User: The target is cytidine deaminase from Mycoplasmatota, and the binder is a nanobody.

Target sequence: MVEKLKSLLKYAYCPWSHFQVAAIAIDKDGKEYPGVNVENAAFPSGLCAERSALFGSVAYGAQVGTFKEIHIISSSNEVISPCAGCRQVLTEFMPDDALIYQYNNSGDNVRVNKLIELVPHPIRTEQIKS

Starting nanobody: QVQLQESGGGLVQPGGSLRLSCAASGFTVYDYFMSWVRQAPGEGREWVSYIIRYSDDTYYADSVKGRFTIARDNVKNTLYLLMDSLKSDDTAVYYCARYKDYEVNIYSEDSIDVWGQGTQVTVSS

Backbone model:
């Protein structure tokens, strides 16, 4: 997995931060959906690697809410986690017991969390009923 | 009290098989990264295999890949190392180890907070 993620980092579009992130989301059937971070001159219009992987997957047949794993690597030697906004996005696509794999660049530091450990009280669909 | 206790070591002929067991008490094995580490006579400790917390994902050193299998029994709260096609180079004391957190450096002893006492494996003709 780490070598596959590292091979994606070169596709990141990050001319302002020079901080590359890649993600591979895995659905209930084991199908893989890659993503990289894509920055924008208007910084709030950029997209993180997790969102790049997940949002695009729906057009290729992935079912929202059924992802069992996501694997995340960056160009840093430190393990990074999804930012707070991306964590809420994960709760839409993944069940609470889905696994979040977080690697440093070399892959010898690994963090593994259940999604509920990162987002214990997300906003949920039933809480915003119309 | 947190403890790890290995068993199942012994003397075996080259090409033989052994199953090591690591009984855990005071914690749930499923909740932790766990590994097997070995130490040959006069050598440093060598990482052998590890298993991911919450998952059946397993990893092996190149020297044992295809011959050894790490497994976890969550009902018995026990970690196993199934060793096949044993070689003289596999002669060592085998330790069961628990990593201390949900973020670990797999190859660093500093990431390990509980060691078993070890069990001797000797491969000789």
């Amino acid at each position: 997995m780490v070598e596959k993620l590292k091979s994606l980092l070169k596709y990141a579009y990050c001319p302002w931060s020079h901080f590359q992130v890649a993600a591979i989301a895995i659905d209930k059937d084991g199908k893989e959906y890659p993503g990289v971070n894509v920055e924008n001159a208007a910084f709030p219009s950029g997209l993180c690697a997790e969102r790049s992987a997940l949002f695009g997957s729906v057009a290729y047949g992935a079912q929202v809410g059924t992802f069992k794993e996501i694997h995340i690597i960056s160009s840093s030697n430190e393990v990074i986690s999804p930012c707070a906004g991306c964590r809420q996005v994960l709760t839409e696509f993944m069940p609470d017991d889905a696994l979040i794999y977080q690697y440093n660049n070399s892959g010898d530091n690994v963090r593994v969390n259940k999604l509920i450990e990162l987002v214990p009280h997300p906003i949920r669909t039933e809480q915003i009923k119309s | 009290q947190v403890q790890l206790q290995e068993s199942g070591g012994g003397l075996v002929q080259p090409g033989g098989s052994l199953r090591l067991s690591c009984a855990a008490s005071g914690f749930t094995v499923y909740d932790y990264f766990m590994s097997w580490v070995r130490q040959a006579p006069g050598e440093g400790r060598e990482w052998v295999s590890y298993i991911i917390r919450y998952s059946d994902d397993t990893y092996y050193a190149d020297s044992v890949k295809g011959r050894f299998t790490i497994a976890r029994d969550n009902v018995k709260n026990t970690l196993y190392l199934l060793m096949d096609s044993l070689k003289s180079d596999d002669t060592a004391v085998y330790y069961c180890a628990r990593y201390k957190d949900y973020e670990v450096n797999i190859y660093s002893e500093d990431s390990i907070d509980v060691w078993g006492q070890g069990t001797q494996v000797t491969v000789s003709s």

Where is the binding site?

Expert: It lies mostly on the target's strands, with neighbouring loop and helix residues. The nanobody's CDR3 runs along target Asp108 to Val112, pairing backbone to backbone. CDR1 rests on target Val110 and Val112, while CDR2 reaches target Tyr101 and the region around Glu117. Numbering is sequential along each chain, not an antibody scheme. All structures and binding outcomes here are computed, not measured.

User: What is the expected effect of the nanobody mutation Y102D?

Expert: It is expected to enhance binding, and becomes the baseline, the design that each step builds on. Like tyrosine, aspartate at this CDR3 position lies against target Arg111 and pairs with the Val112 backbone. It adds a hydrogen bond to target Asn113, and its negative charge probably suits the nearby arginine.

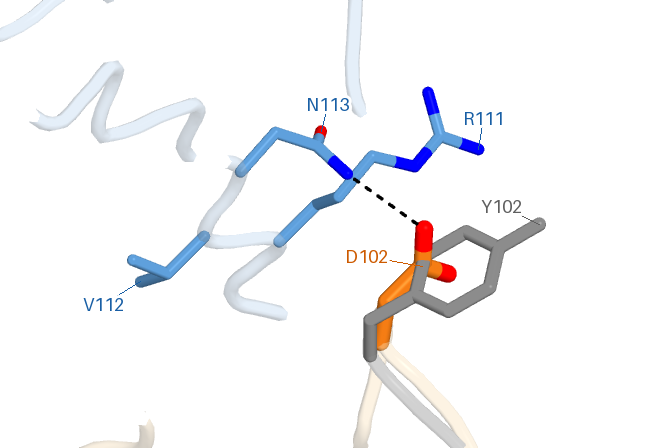
Y102D, with the old side chain gray, the new one orange, and target Arg111, Val112 and Asn113 blue. Only one of the repeated predictions is pictured each time, with dashes for its possible hydrogen bonds; only those that persist from model to model count as bonds in the text.

User: True or false: D102Y+V104F is predicted to bind less tightly than the baseline.

Expert: True, far less tightly. Restoring tyrosine removes the bond to target Asn113. Binder Phe104 keeps its backbone bond to target Val110 and adds packing there, but binder Glu103 leaves target Val79 and binder Asn105 loses its bond to target Asn109. The bulky ring may unsettle its CDR3 neighbours.

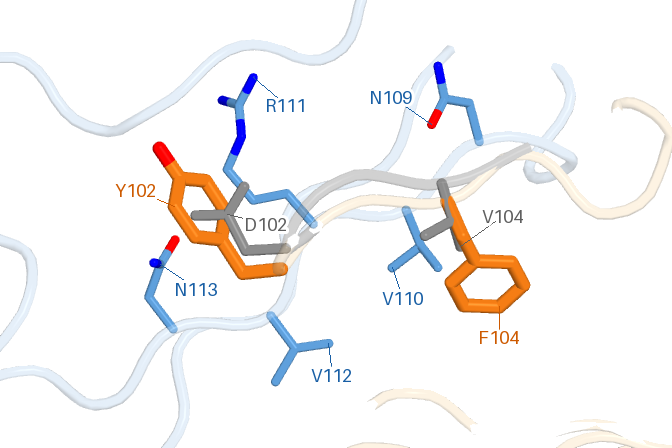
D102Y+V104F beside target Asn109 through Asn113.

User: True or false: R53Y+D57W+N105F changes predicted binding very little.

Expert: False; predicted binding deteriorates sharply. In the baseline, CDR2's Arg53 forms a salt bridge with target Glu117, while binder Asp57 and Asn105 hydrogen-bond to target Tyr101 and Asn109. Aromatic rings may fit these polar roles poorly, but the variant cannot be placed reliably, so its contacts are unknown.

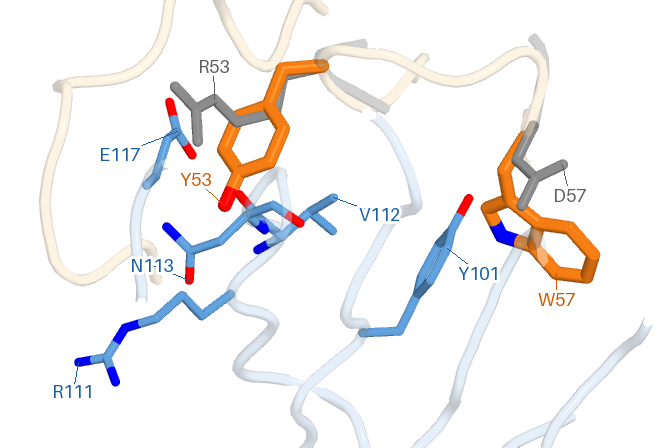
R53Y+D57W laid onto the baseline pose, near target Tyr101, Val112 and Glu117.

User: Does E103D+Y107T improve complementarity at the interface?

Expert: No, modelled binding worsens. Both mutations shrink CDR3 side chains. Aspartate keeps the salt bridge to target Arg111 but no longer reaches Val79, and threonine gives up the tyrosine's packing against target Asp108. Either loss could account for the decline.

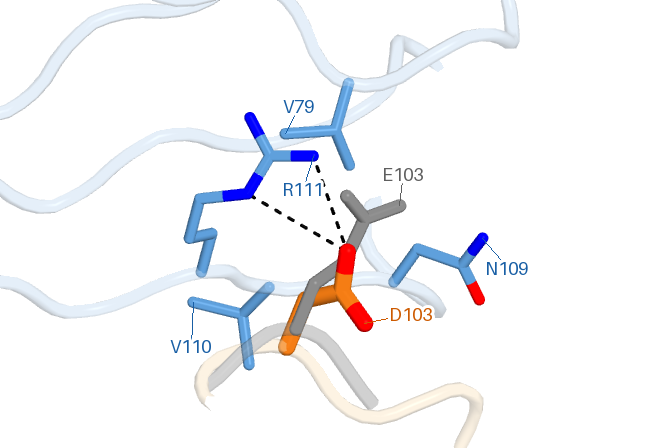
E103D beside target Val79, Asn109, Val110 and Arg111.

User: Assess whether R53Q damages binding.

Expert: It does; predicted binding suffers greatly, and the pose becomes uncertain. Besides pairing with target Glu117, binder Arg53 lies on target Val112 and hydrogen-bonds to its backbone. Glutamine can donate hydrogen bonds but is shorter and neutral, suggesting that reach, charge or both matter.

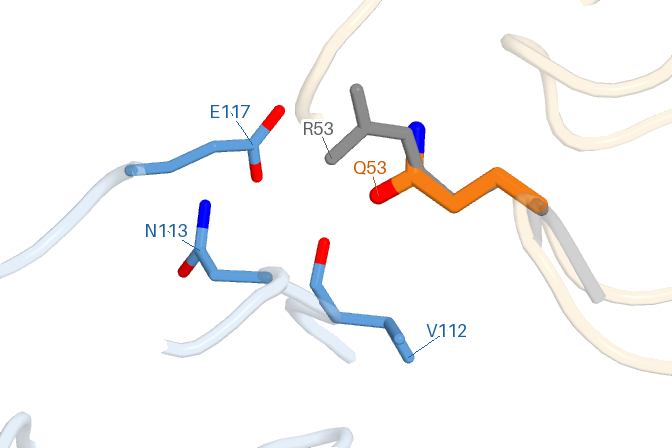
R53Q laid onto the baseline pose, near target Val112, Asn113 and Glu117.

User: What is F33W+D102L+N105L expected to do?

Expert: It is expected to diminish binding greatly, and no dependable pose emerges. CDR1's Phe33 rests on target Val110 and Val112, where tryptophan may be too large. The leucines cannot supply the side-chain hydrogen bonds that binder Asp102 and Asn105 offer target Asn113 and Asn109. This step does not separate the three effects.

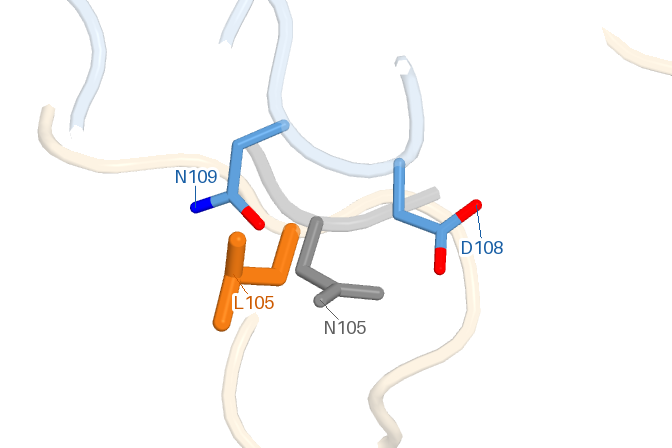
N105L laid onto the baseline pose, near target Asp108 and Asn109.

User: True or false: the Y54E+D102Q variant binds less tightly than the baseline.

Expert: True, it is predicted to bind much less tightly. CDR2's Tyr54 lies against target Leu99, Lys114 and Glu117, and hydrogen-bonds to that glutamate. Replacing it with an acid removes the ring and could repel target Glu117, while glutamine at binder position 102 removes a negative charge beside target Arg111. These are inferences, since the variant's placement is unresolved.

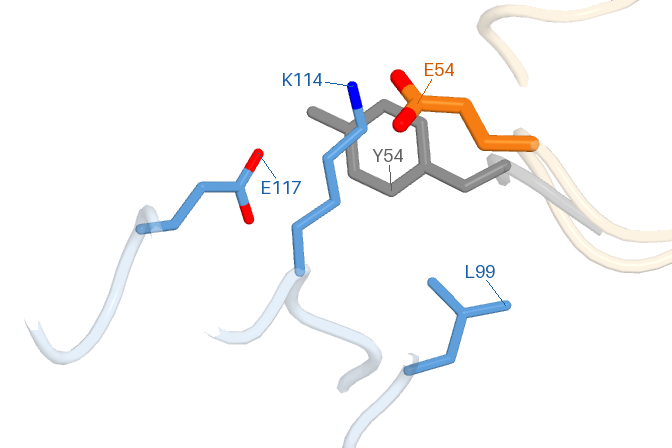
Y54E beside target Leu99, Lys114 and Glu117.

User: True or false: E103N makes little difference to binding.

Expert: False; computed binding deteriorates. Asparagine still touches target Arg111, but loses both the salt bridge and the contact with target Val79. Aspartate also fell short of Val79, so glutamate's length may count as well as its charge.

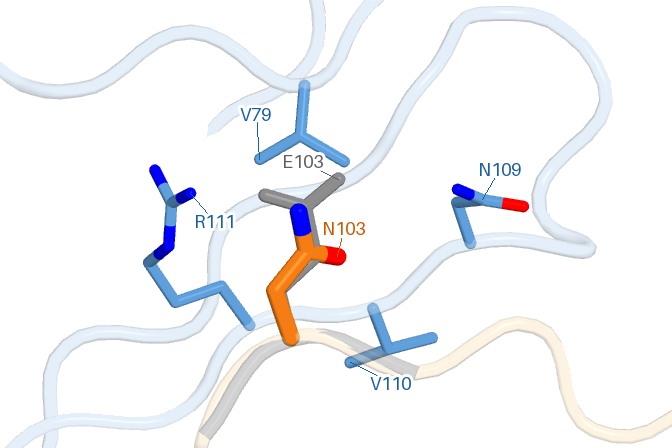
E103N beside target Val79 and Arg111.

User: Does R53V+D102W give a better fit to the target?

Expert: No, predicted binding is far worse, with no trustworthy pose. Valine is short and uncharged, so it cannot reproduce the arginine's bridge to target Glu117. Tryptophan puts a large ring where the small aspartate bonded to target Asn113. Given R53Q, losing the arginine could be enough by itself.

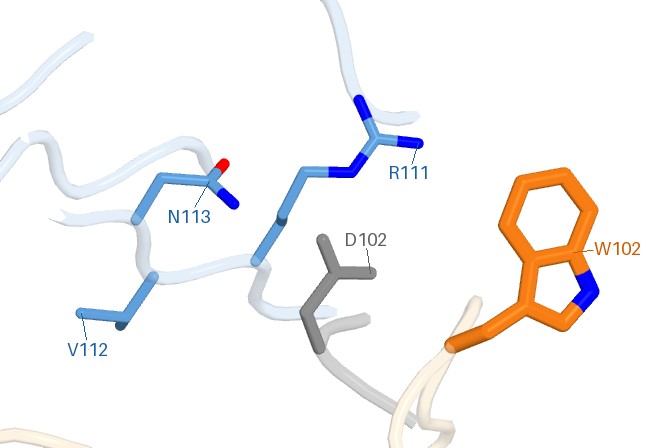
D102W laid onto the baseline pose, near target Arg111, Val112 and Asn113.

User: Assess whether R53E harms binding.

Expert: It does; modelled binding suffers badly, and the nanobody's position is again uncertain. Reversing the charge would set one acid against another at target Glu117. Since neutral glutamine also fares very poorly, the missing arginine probably matters even without that repulsion.

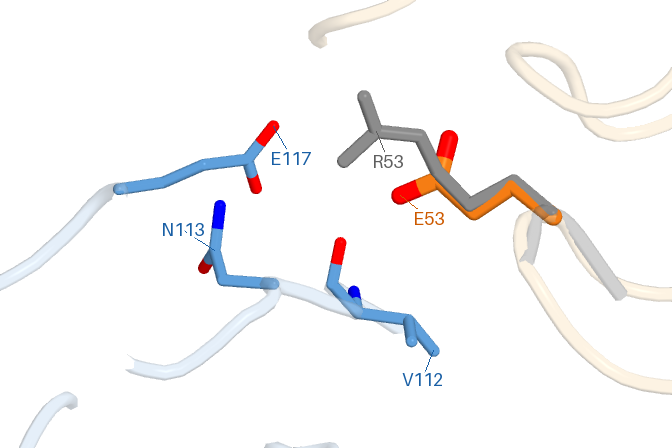
R53E laid onto the baseline pose, near target Val112, Asn113 and Glu117.

User: What is the expected effect of Y54G+D57G+D102S?

Expert: It is expected to weaken binding greatly. The glycines remove the CDR2 side chains that bond to target Glu117 and Tyr101, and may make the loop floppier. Serine lacks aspartate's charge next to target Arg111. The variant has no reliable pose to show which loss dominates.

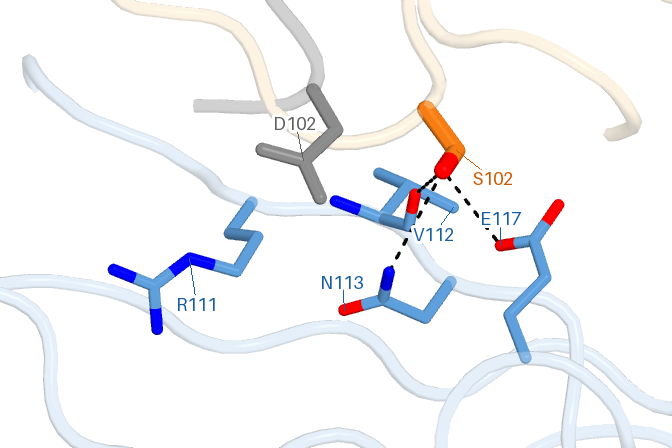
D102S near target Arg111, Val112, Asn113 and Glu117.

User: True or false: F33G loosens binding relative to the baseline.

Expert: True, it is predicted to bind less tightly. Glycine gives up the ring's contacts with target Val110 and Val112, and binder Arg53 also stops packing against Val112. The ring may therefore support the arginine as well as cover the valines. Binder Asp57 is no longer close to the like-charged target Glu69, but that evidently does not compensate.

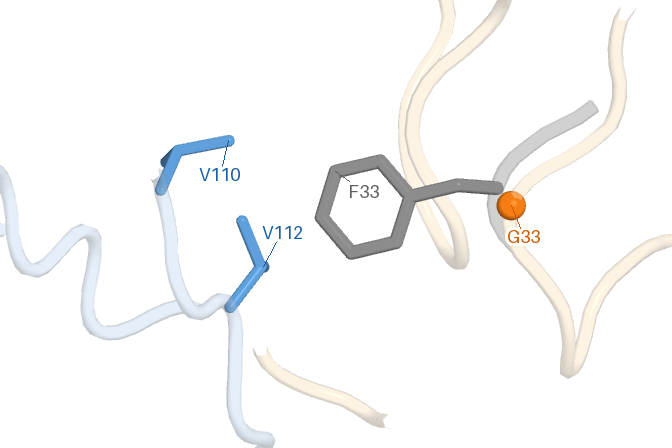
F33G beside target Val110 and Val112.

User: True or false: F33H+I52L changes binding very little.

Expert: False; predicted binding improves, and both mutations join Y102D in the baseline. Histidine keeps a ring on target Val112 but leaves Val110. CDR2's Leu52 picks up that valine while keeping the isoleucine's contacts with target Tyr101 and Val112. Binder Ser55 now packs against Tyr101, though binder Asp57 loses its bond to it. The pair may share this hydrophobic surface better, but neither mutation is tested alone.

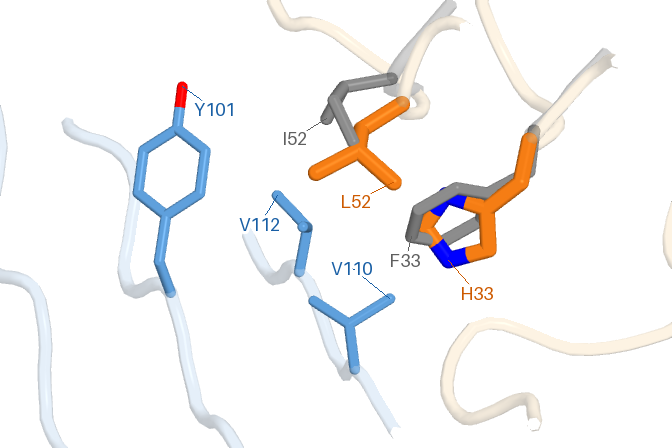
F33H+I52L beside target Tyr101, Val110 and Val112.

User: Does R53M+E103D improve complementarity?

Expert: No, computed binding worsens greatly, and the contacts cannot be assigned with confidence. Methionine is long and flexible, but offers neither a charge for target Glu117 nor a side-chain donor for the Val112 backbone. Length alone seems insufficient, although shortening binder Glu103, which rests on target Val79 and Arg111, may contribute.

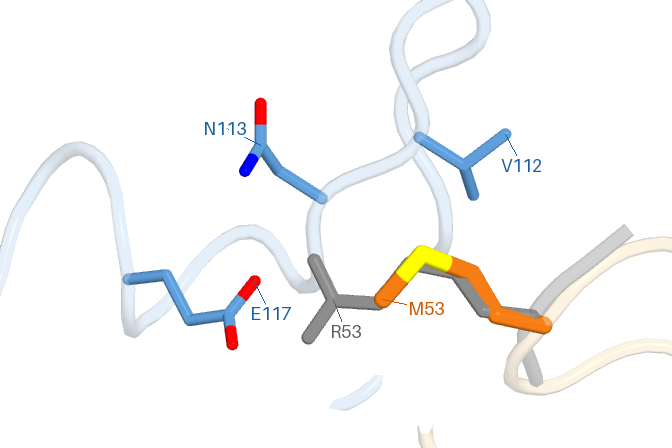
R53M laid onto the baseline pose, near target Val112, Asn113 and Glu117.

User: Assess whether Y54F+V104L damages binding.

Expert: It does; predicted binding suffers heavily. Phenylalanine still lies against target Leu99 and Lys114, but without the hydroxyl it loses the bond to Glu117. Binder Leu104 keeps only the backbone bond to target Val110. Binder Ser55 also leaves target Tyr101, while binder Asp57, Glu103 and Ile106 gain contacts with target Tyr101, Asn109 and Asp108, respectively. The missing hydroxyl is a plausible cause, though this step does not isolate it.

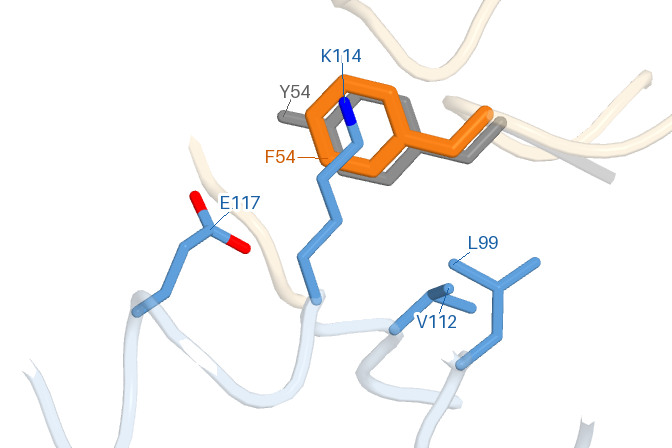
Y54F beside target Leu99, Val112, Lys114 and Glu117.

User: What effect should S55T+D102Y have?

Expert: It is expected to diminish binding sharply. Threonine touches target Tyr101 but loses serine's hydrogen bond, even as binder Asp57 regains one. Binder Tyr102 still leans on target Arg111, but lacks the salt bridge that aspartate makes with it in this baseline, along with the bonds to target Val112 and Asn113. Binder Leu52 and Glu103 lose some packing too, suggesting that both loops are disturbed.

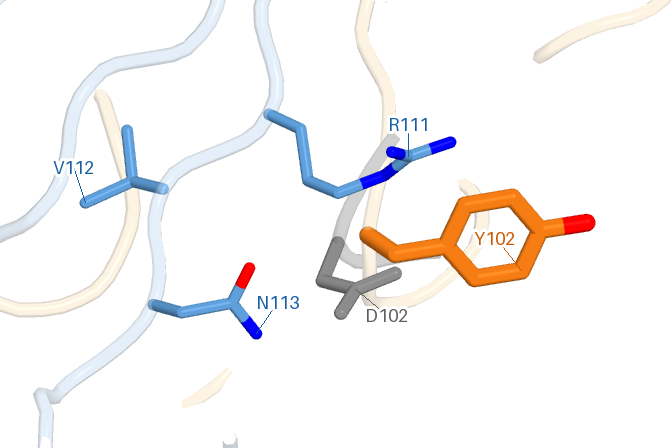
D102Y beside target Arg111, Val112 and Asn113.

User: True or false: D57S+V104I+N105T binds less tightly than the baseline.

Expert: False; it is predicted to bind more tightly, and all three mutations are carried forward. Serine only grazes target Tyr101, but removes a negative charge near target Glu69. Isoleucine keeps the backbone bond to target Val110 and adds packing there. Threonine retains the bond and packing with target Asn109 while leaving Asp108, which binder Ile106 now rests against. Isoleucine and threonine both branch next to the backbone, a shape that favors strands and may suit this stretch of CDR3. The gain belongs to the combination.

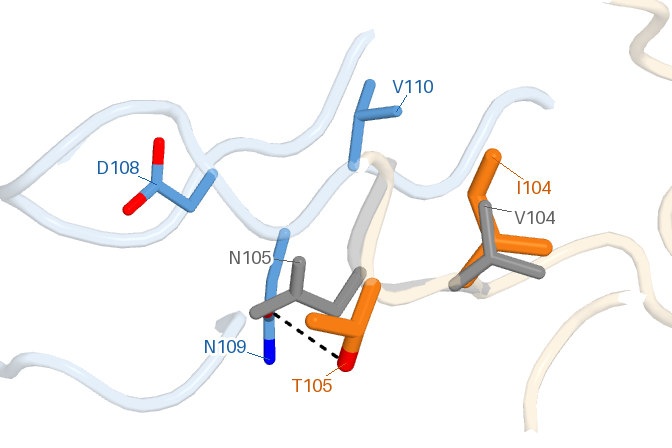
V104I+N105T beside target Asp108, Asn109 and Val110.

User: True or false: E103D+T105N leaves binding about the same.

Expert: False; modelled binding deteriorates greatly. Aspartate gains a salt bridge with target Arg111 but loses Val79, and asparagine stays against target Asn109, now with a backbone hydrogen bond. Further away, binder Arg53 and Asp102 lose their bonds to the target Val112 backbone, and Asp102 loses its bond to target Asn113, which binder Tyr54 now touches. An extra salt bridge apparently cannot offset the disrupted network.

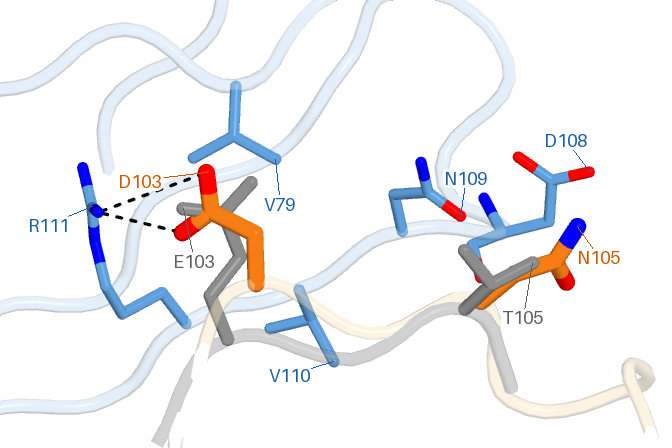
E103D+T105N beside target Val79 and Asp108 through Arg111.

User: Which design comes out best overall?

Expert: The one carrying F33H+I52L+D57S+Y102D+V104I+N105T. It is predicted to bind far better than the start, and its interface is modelled with confidence.

Final nanobody: QVQLQESGGGLVQPGGSLRLSCAASGFTVYDYHMSWVRQAPGEGREWVSYILRYSDSTYYADSVKGRFTIARDNVKNTLYLLMDSLKSDDTAVYYCARYKDDEITIYSEDSIDVWGQGTQVTVSS

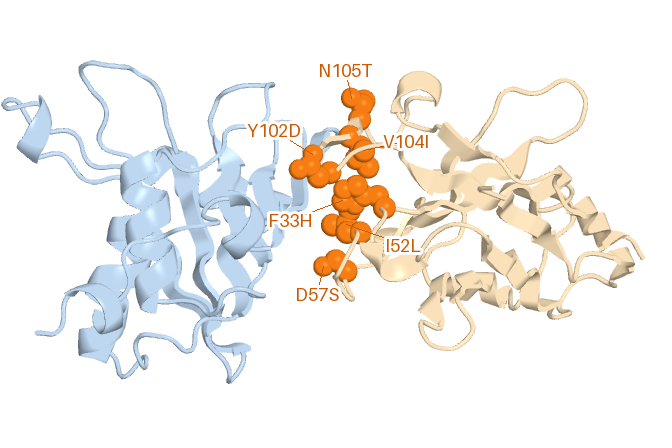
The whole final complex, with the target pale blue, the binder pale orange, and side chains that differ from the start as orange spheres.

User: What does this target want from a binder?

Expert: The predictions favor a CDR2 anchored on target Glu117, with Arg53 supplying the positive charge and Tyr54 a hydroxyl, plus a ring for target Leu99 and Lys114. They favor covering target Tyr101, Val110 and Val112, here with binder His33 and Leu52, while Ser55 bonds to the tyrosine. The best design also has a small, neutral residue at binder position 57, where an acid sat near target Glu69.

In CDR3, they favor backbone pairing with target Asp108, Val110 and Val112. Binder Asp102 suits target Arg111 and Asn113, and binder Glu103 is long enough to reach target Val79. Branched Ile104 and Thr105 lie along the target strand, and binder Ile106 and Tyr107 cover target Asp108.

The predictions disfavor replacing binder Arg53, stripping the side chain from position 33, or shortening Glu103. On evidence from combined mutations, they also disfavor replacing binder Tyr54 or Asp102, and putting leucine or phenylalanine at position 104 or 105.